Client: The target is a HigA family addiction module antidote protein from Pseudomonas.

Target sequence: MIKNGMPPIHPGEILRGEFLVPLQTDTIAFAERLGVPAATVEAVVNERAPVTPELASKLAAHFKTSEGFWLSLQATCDERVAAVAQQAAETKPACGLKQ

Starting antibody Fv: VH: QVQLVQSGAEVKKPGSSVKVSCKASGGIFNIGHVSWVRQAPGQGLEWMGWIMPILDYPNYAQKFQGRVIITADESSNTAYMELNSLKSEDTAVYYCAKREWFYFSPAGGGSNRALNIWGQGTMVTVSS VL: DIVLTQTPLSLPVSLGDQASISCRSSQSVVDSYGNTYLHWYLQKPGQSPKLLIYKVSYRFSGVPDRFSGSGSGTDFTLKISRVEAEDLGVYFCSQTDPKFIRTFGAGTKLELK

Consultant: Every structure and outcome here is a prediction, not a measurement.

Client: The first step is H:Y57K, numbering each chain sequentially, with H: for heavy, L: for light and no prefix for the target. H:Tyr57 rests against Leu23. How does the mutation compare with the start?

Consultant: It probably underperforms, so the start remains our template, the best design so far. No reliable pose emerges, but a charged lysine plausibly makes a poor neighbor for leucine.

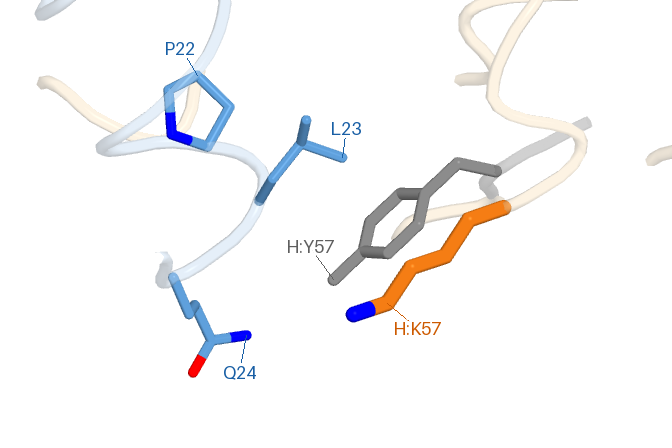
H:Y57K on the earlier pose near Pro22, Leu23 and Gln24, with the old side chain gray, the new orange and target residues blue. Here and below, any dashes link polar atoms that lie close in one sampled model; the description keeps to bonds found in a majority of the models.

Client: H:Pro106 touches Thr76, while L:Tyr33 lies against Arg16 and hydrogen-bonds to it. Is H:P106S with L:Y33T a weaker or stronger partner?

Consultant: Weaker, by prediction. The serine grazes Arg80, the threonine has no stable contact, and other contacts shift. Threonine may be too short to reach Arg16, though either mutation could be responsible.

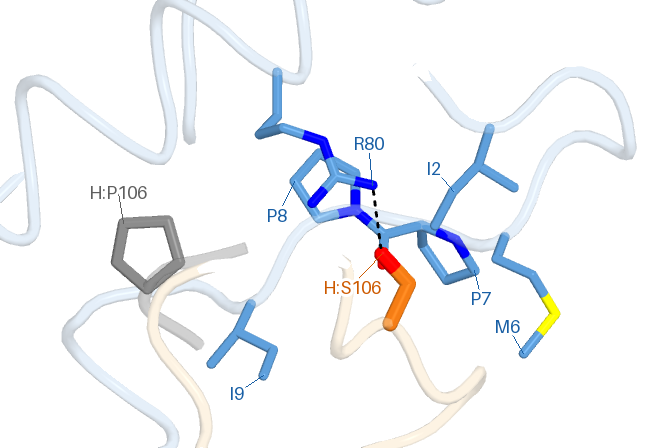
H:P106S near Ile2, Met6, Ile9 and Arg80, with the old binder on the new pose.

Client: H:Leu55 sits against Leu23 and Phe63, and H:Ala107 brushes Ile9. Should I expect H:L55H with H:A107Y to change binding?

Consultant: Expect a change for the worse. The tyrosine reaches Arg80 and H:Ser111 gains hydrogen bonds, but the histidine keeps only Leu23, and packing on Ile9 and Glu18 is lost elsewhere. The lost packing may outweigh the gains.

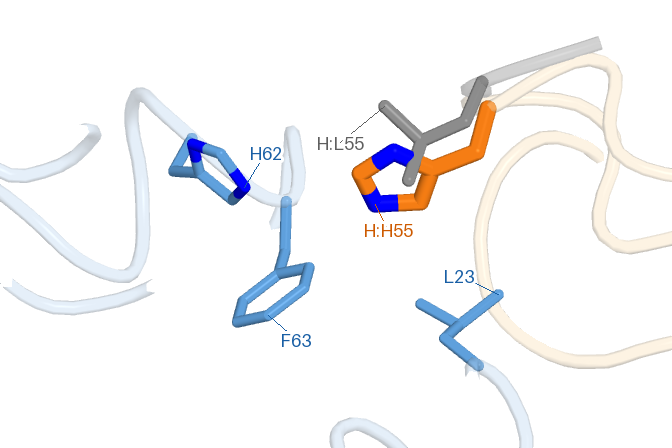
H:L55H near Leu23, His62 and Phe63, with the old binder on the new pose.

Client: L:Tyr58, in CDR-L2, leans on Met6. Evaluate L:Y58R against the template.

Consultant: It probably underperforms. Its placement is uncertain, but methionine's nonpolar side chain likely suits an aromatic ring better than a charged group.

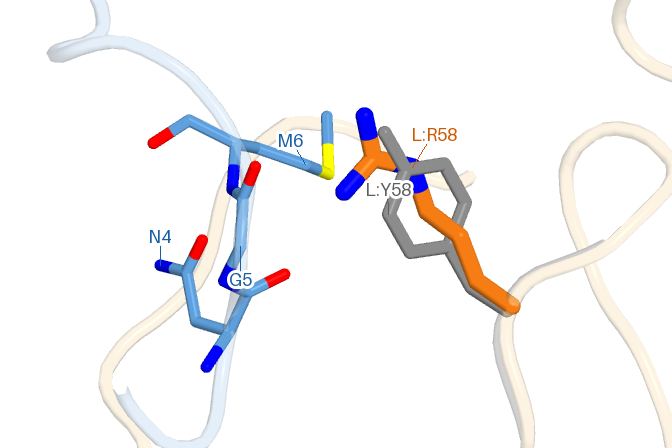
L:Y58R on the earlier pose near Asn4, Gly5 and Met6.

Client: H:Trp50 covers Pro22, and L:Tyr37 just reaches Glu13. Is H:W50F with L:Y37R weaker or stronger?

Consultant: Weaker, the predictions suggest, with no dependable pose to explain it. A smaller ring might cover the proline less well, but the arginine could equally be the cause.

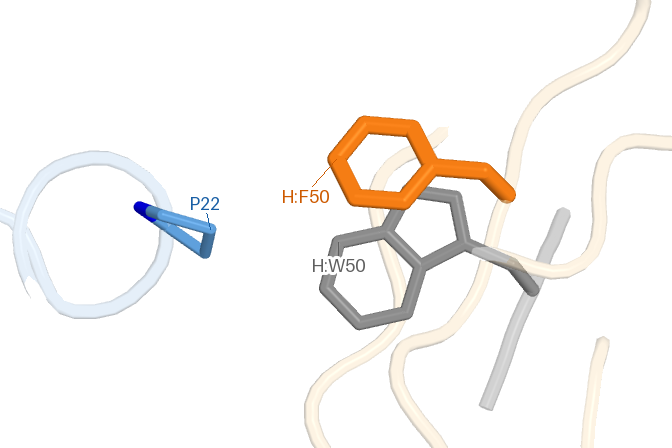
H:W50F beside Pro22.

Client: H:Phe104, in CDR-H3, has no lasting target contact. Does H:F104L leave binding intact or change it?

Consultant: It changes predicted binding for the better and becomes the template. The leucine has no lasting contact here either, although framework residue L:Tyr54 gains a hydrogen bond to Asn4. The benefit may be indirect, through how the loop settles.

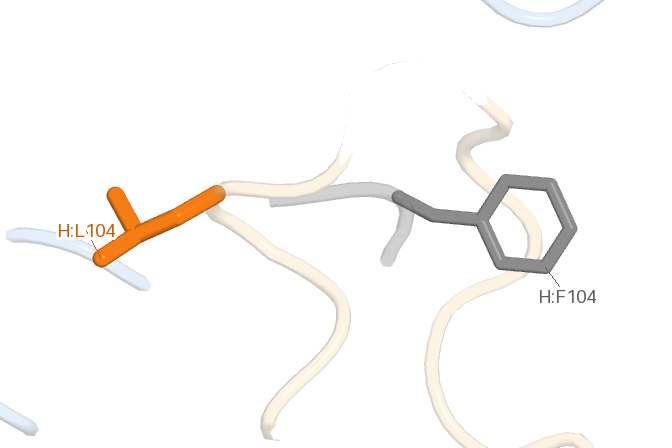
H:F104L with the old binder on the new pose and no target residue close enough to draw.

Client: H:Tyr103 skims Leu73 and Thr76. How does H:Y103Q compare with the template?

Consultant: It probably falls short. Glutamine makes no steady contact, though H:His33 gains a hydrogen bond to the Glu18 backbone. The helical surface around Leu73 seems to prefer a more hydrophobic neighbor.

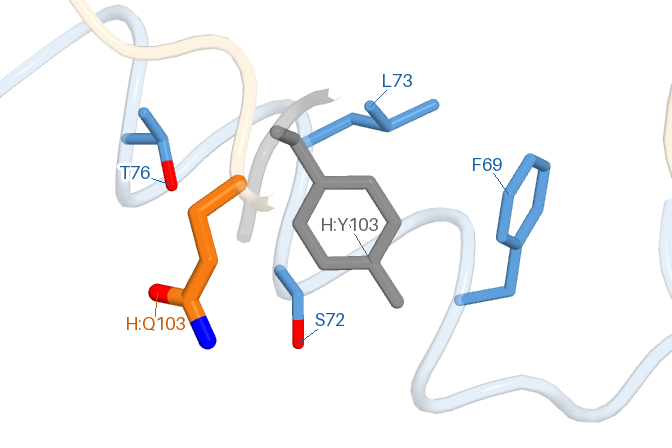
H:Y103Q near Phe69, Ser72, Leu73 and Thr76.

Client: H:His33 touches Pro22, and L:Lys99 touches Gln24. Is H:H33Y with L:K99R a weaker or stronger partner?

Consultant: Stronger, as modelled, and both enter the template. The tyrosine hydrogen-bonds to the Glu18 backbone, and the arginine adds a hydrogen bond to Gln24 while still lying against it. These longer-reaching donors may share the credit, despite H:Leu55 losing Leu23 and L:Tyr54 losing its Asn4 bond.

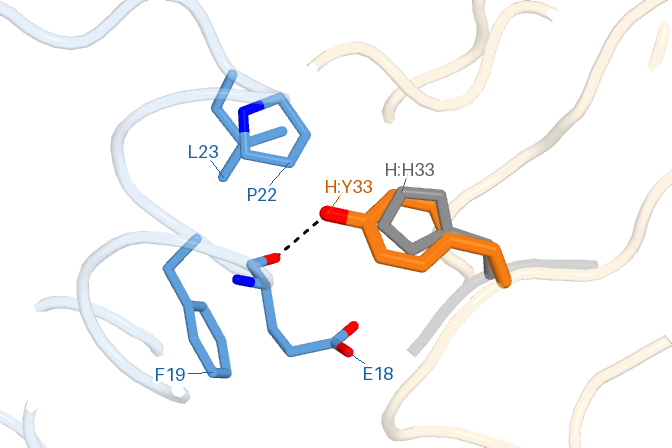
H:H33Y among Glu18, Phe19, Pro22 and Leu23.

Client: H:Asn30 has no stable contact, and H:Gly110 grazes Ile9. Should I expect H:N30G with H:G110Y to change binding?

Consultant: Expect a change for the better, so both carry forward. The glycine stays out of contact and the tyrosine only grazes Ile9, while H:Ile31 gains Phe19. Glycine's flexibility might let its neighbor settle in, but the contacts leave the cause open.

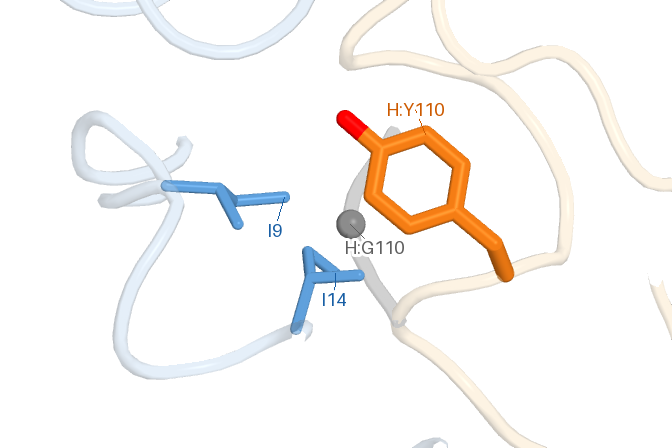
H:G110Y near Ile9 and Ile14, with the old binder on the new pose.

Client: H:Tyr57 now rests on Leu23 and hydrogen-bonds to its backbone, while L:Tyr37 brushes Glu13. Evaluate H:Y57L with L:Y37F.

Consultant: It probably matches the template, which stays. The new leucine keeps the packing without the hydrogen bond, and the phenylalanine makes no steady contact. Given the earlier lysine result, nonpolar contact seems to be what counts at H:57.

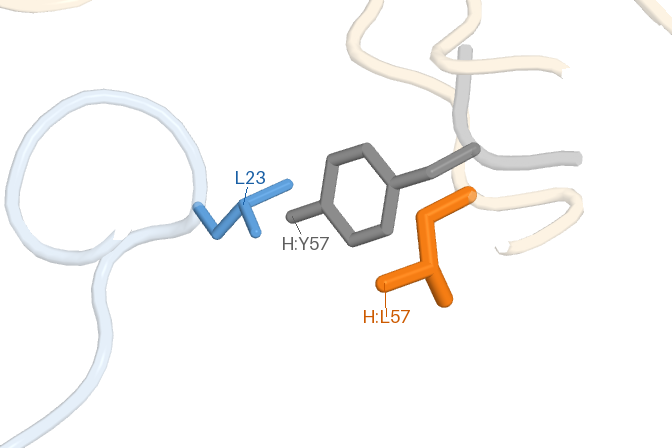
H:Y57L beside Leu23.

Client: H:Tyr103 now meets Ser72, and H:Tyr110 skims Ile9. Is H:Y103F with H:Y110G weaker or stronger?

Consultant: Apparently neither, by prediction, so the template stands. Phenylalanine nestles against Phe69 and Leu73, and glycine still skims Ile9. This hints that H:Tyr110 is dispensable, unless the mutations offset each other.

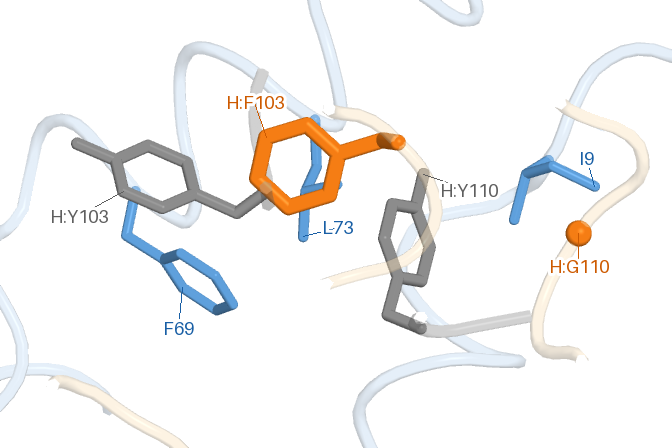
H:Y103F and H:Y110G near Ile9, Phe69 and Leu73, with the old binder on the new pose.

Client: H:Arg113 lightly touches Gly17 and Glu18, and L:Tyr33 still lies against Arg16 with a hydrogen bond. Does H:R113T with L:Y33E leave binding intact?

Consultant: Predicted binding becomes far worse, and no trustworthy pose emerges. Removing a positive charge and adding a negative one may both be costly near Glu13, Glu18 and Glu47, whatever attraction Arg16 offers.

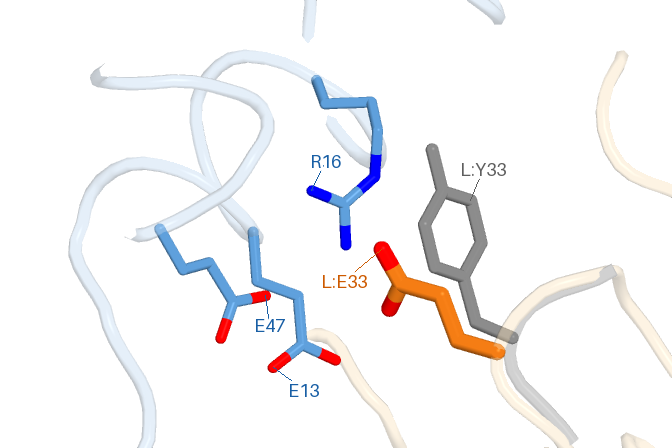
L:Y33E on the earlier pose near Glu13, Arg16 and Glu47.

Client: H:Trp101 contacts Ile14, Glu18 and Phe69, and H:Tyr103 meets Ser72. Evaluate H:W101K with H:Y103L.

Consultant: It probably matches the template and is not adopted. Neither new residue holds a contact, but H:Phe102 now lies against Glu18 and Phe69. That neighboring ring may stand in for the tryptophan.

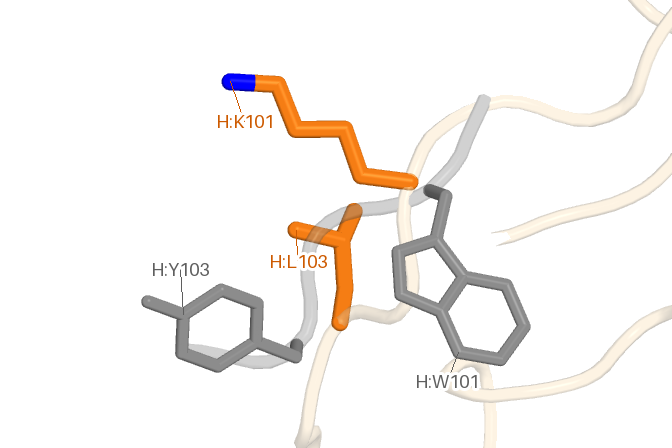
H:W101K and H:Y103L with the old binder on the new pose and no target residue close enough to draw.

Client: H:Ile54 rests on Lys64, and L:Phe100 on Glu18 and Pro22. Is H:I54F with L:F100I weaker or stronger?

Consultant: Weaker, as computed. The new phenylalanine hardly reaches Lys64, the isoleucine keeps only Pro22, and L:Tyr33 loses its bond to Arg16. Hydrogen bonds gained elsewhere apparently fail to compensate. Both mutations stay hydrophobic, so shape likely matters at one or both sites.

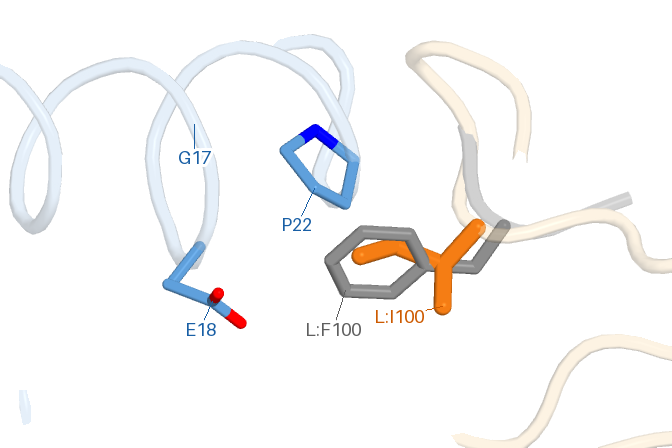
L:F100I near Gly17, Glu18 and Pro22.

Client: H:Pro106 now has no steady contact, and L:Pro98 brushes Gly17, Val21 and Pro22. Should I expect H:P106W with L:P98V to change binding?

Consultant: Expect it to stay intact, with no change of template. The valine meets Val21 and H:Leu104 reaches Leu73, while the tryptophan only grazes Glu79 and Arg80. The added packing may be too modest to count, or offset by losing the prolines' rigidity.

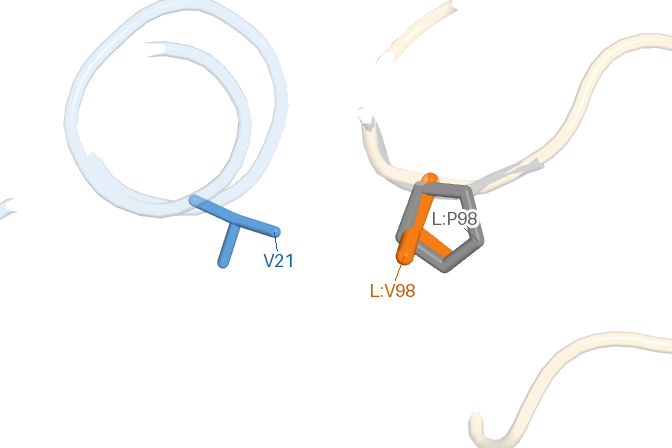
L:P98V beside Val21.

Client: H:Tyr33 bonds to the Glu18 backbone and touches Glu18 and Pro22, while L:Tyr33 keeps its packing and hydrogen bond with Arg16. Evaluate H:Y33R with L:Y33R.

Consultant: It probably outperforms the template, and replaces it. H:Arg33 keeps the backbone bond and Pro22 contact, adding a salt bridge to Glu18. L:Arg33 forms salt bridges with Glu13 and Glu47 and hydrogen-bonds to the Val45 backbone, though it lies against the like-charged Arg16. Matching the acidic surface likely outweighs that repulsion and some lost CDR-H2 packing, but neither mutation can be credited alone.

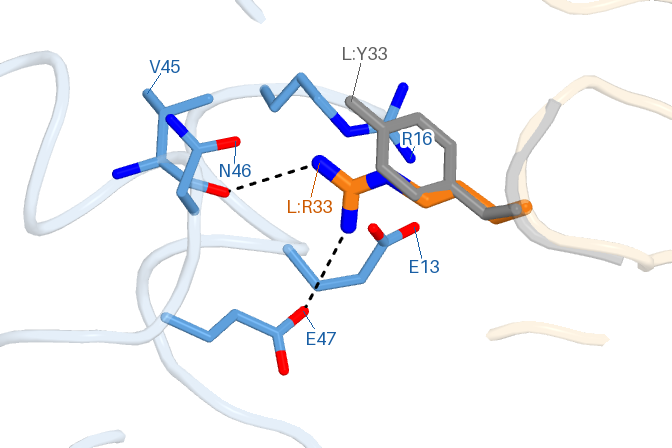
L:Y33R among Glu13, Arg16, Val45, Asn46 and Glu47.

Client: H:Tyr103 now lies against Phe69 and Leu73. Is H:Y103F alone weaker or stronger?

Consultant: Neither, the predictions suggest, so tyrosine stays. The phenylalanine holds no stable contact, and L:Tyr58 loses Asn4. The hydroxyl seems unnecessary, though the contacts do not explain why these losses are tolerated.

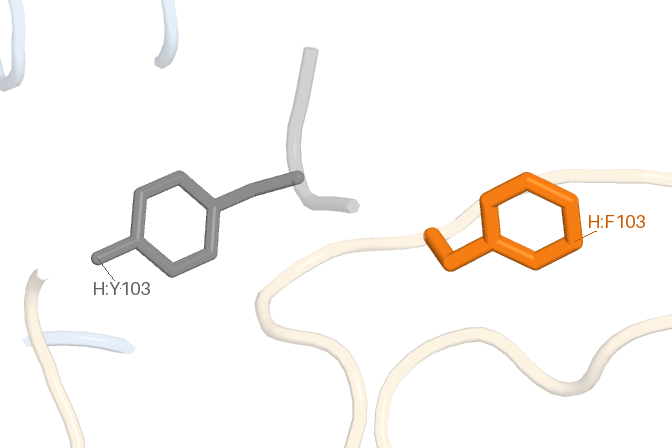
H:Y103F with the old binder on the new pose and no target residue close enough to draw.

Client: Which design is best overall?

Consultant: The one carrying H:N30G, H:H33R by way of tyrosine, H:F104L, H:G110Y, L:Y33R and L:K99R. It is predicted to be far better than the start, with a confidently modelled interface.

Final sequence: VH: QVQLVQSGAEVKKPGSSVKVSCKASGGIFGIGRVSWVRQAPGQGLEWMGWIMPILDYPNYAQKFQGRVIITADESSNTAYMELNSLKSEDTAVYYCAKREWFYLSPAGGYSNRALNIWGQGTMVTVSS VL: DIVLTQTPLSLPVSLGDQASISCRSSQSVVDSRGNTYLHWYLQKPGQSPKLLIYKVSYRFSGVPDRFSGSGSGTDFTLKISRVEAEDLGVYFCSQTDPRFIRTFGAGTKLELK

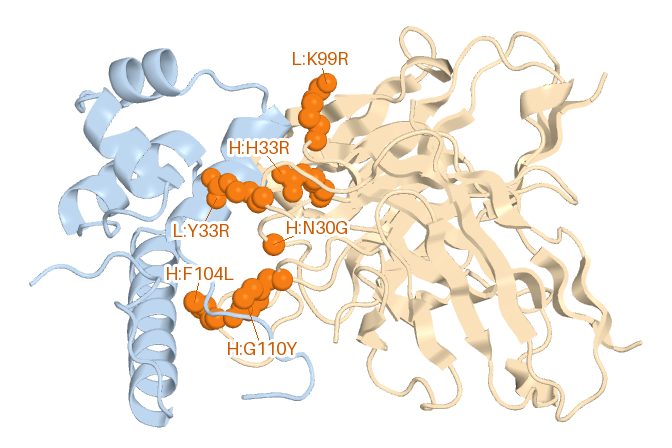
The final complex, with the target pale blue, the binder pale orange and side chains that differ from the start as orange spheres.

Client: What does this target want from a binder?

Consultant: The predictions favor long, positive side chains facing its glutamates: H:Arg33 and H:Arg99 at Glu18, H:Arg113 at Glu13, and L:Arg33 at Glu13 and Glu47. L:Arg99 adds a hydrogen bond to Gln24.

They also favor hydrophobic cover beside those charges. H:Trp50 and L:Phe100 put rings against Pro22, H:Leu55 and H:Tyr57 meet Leu23, and H:Ile31 and H:Met52 meet Phe19. H:Trp101, H:Tyr103 and H:Leu104 cover the helix bearing Phe69 and Leu73. Leucine appears acceptable at H:57 and phenylalanine at H:103, and H:Trp101 may be replaceable when a neighboring ring takes over.

The predictions argue against lysine at H:57, arginine at L:58 and glutamine at H:103, all beside nonpolar target residues. Evidence from paired mutations is less specific, but cautions against shrinking H:Trp50 or L:Phe100, enlarging H:Ile54 or making H:Leu55 polar. Least favored is placing an acid at L:33 while removing H:Arg113.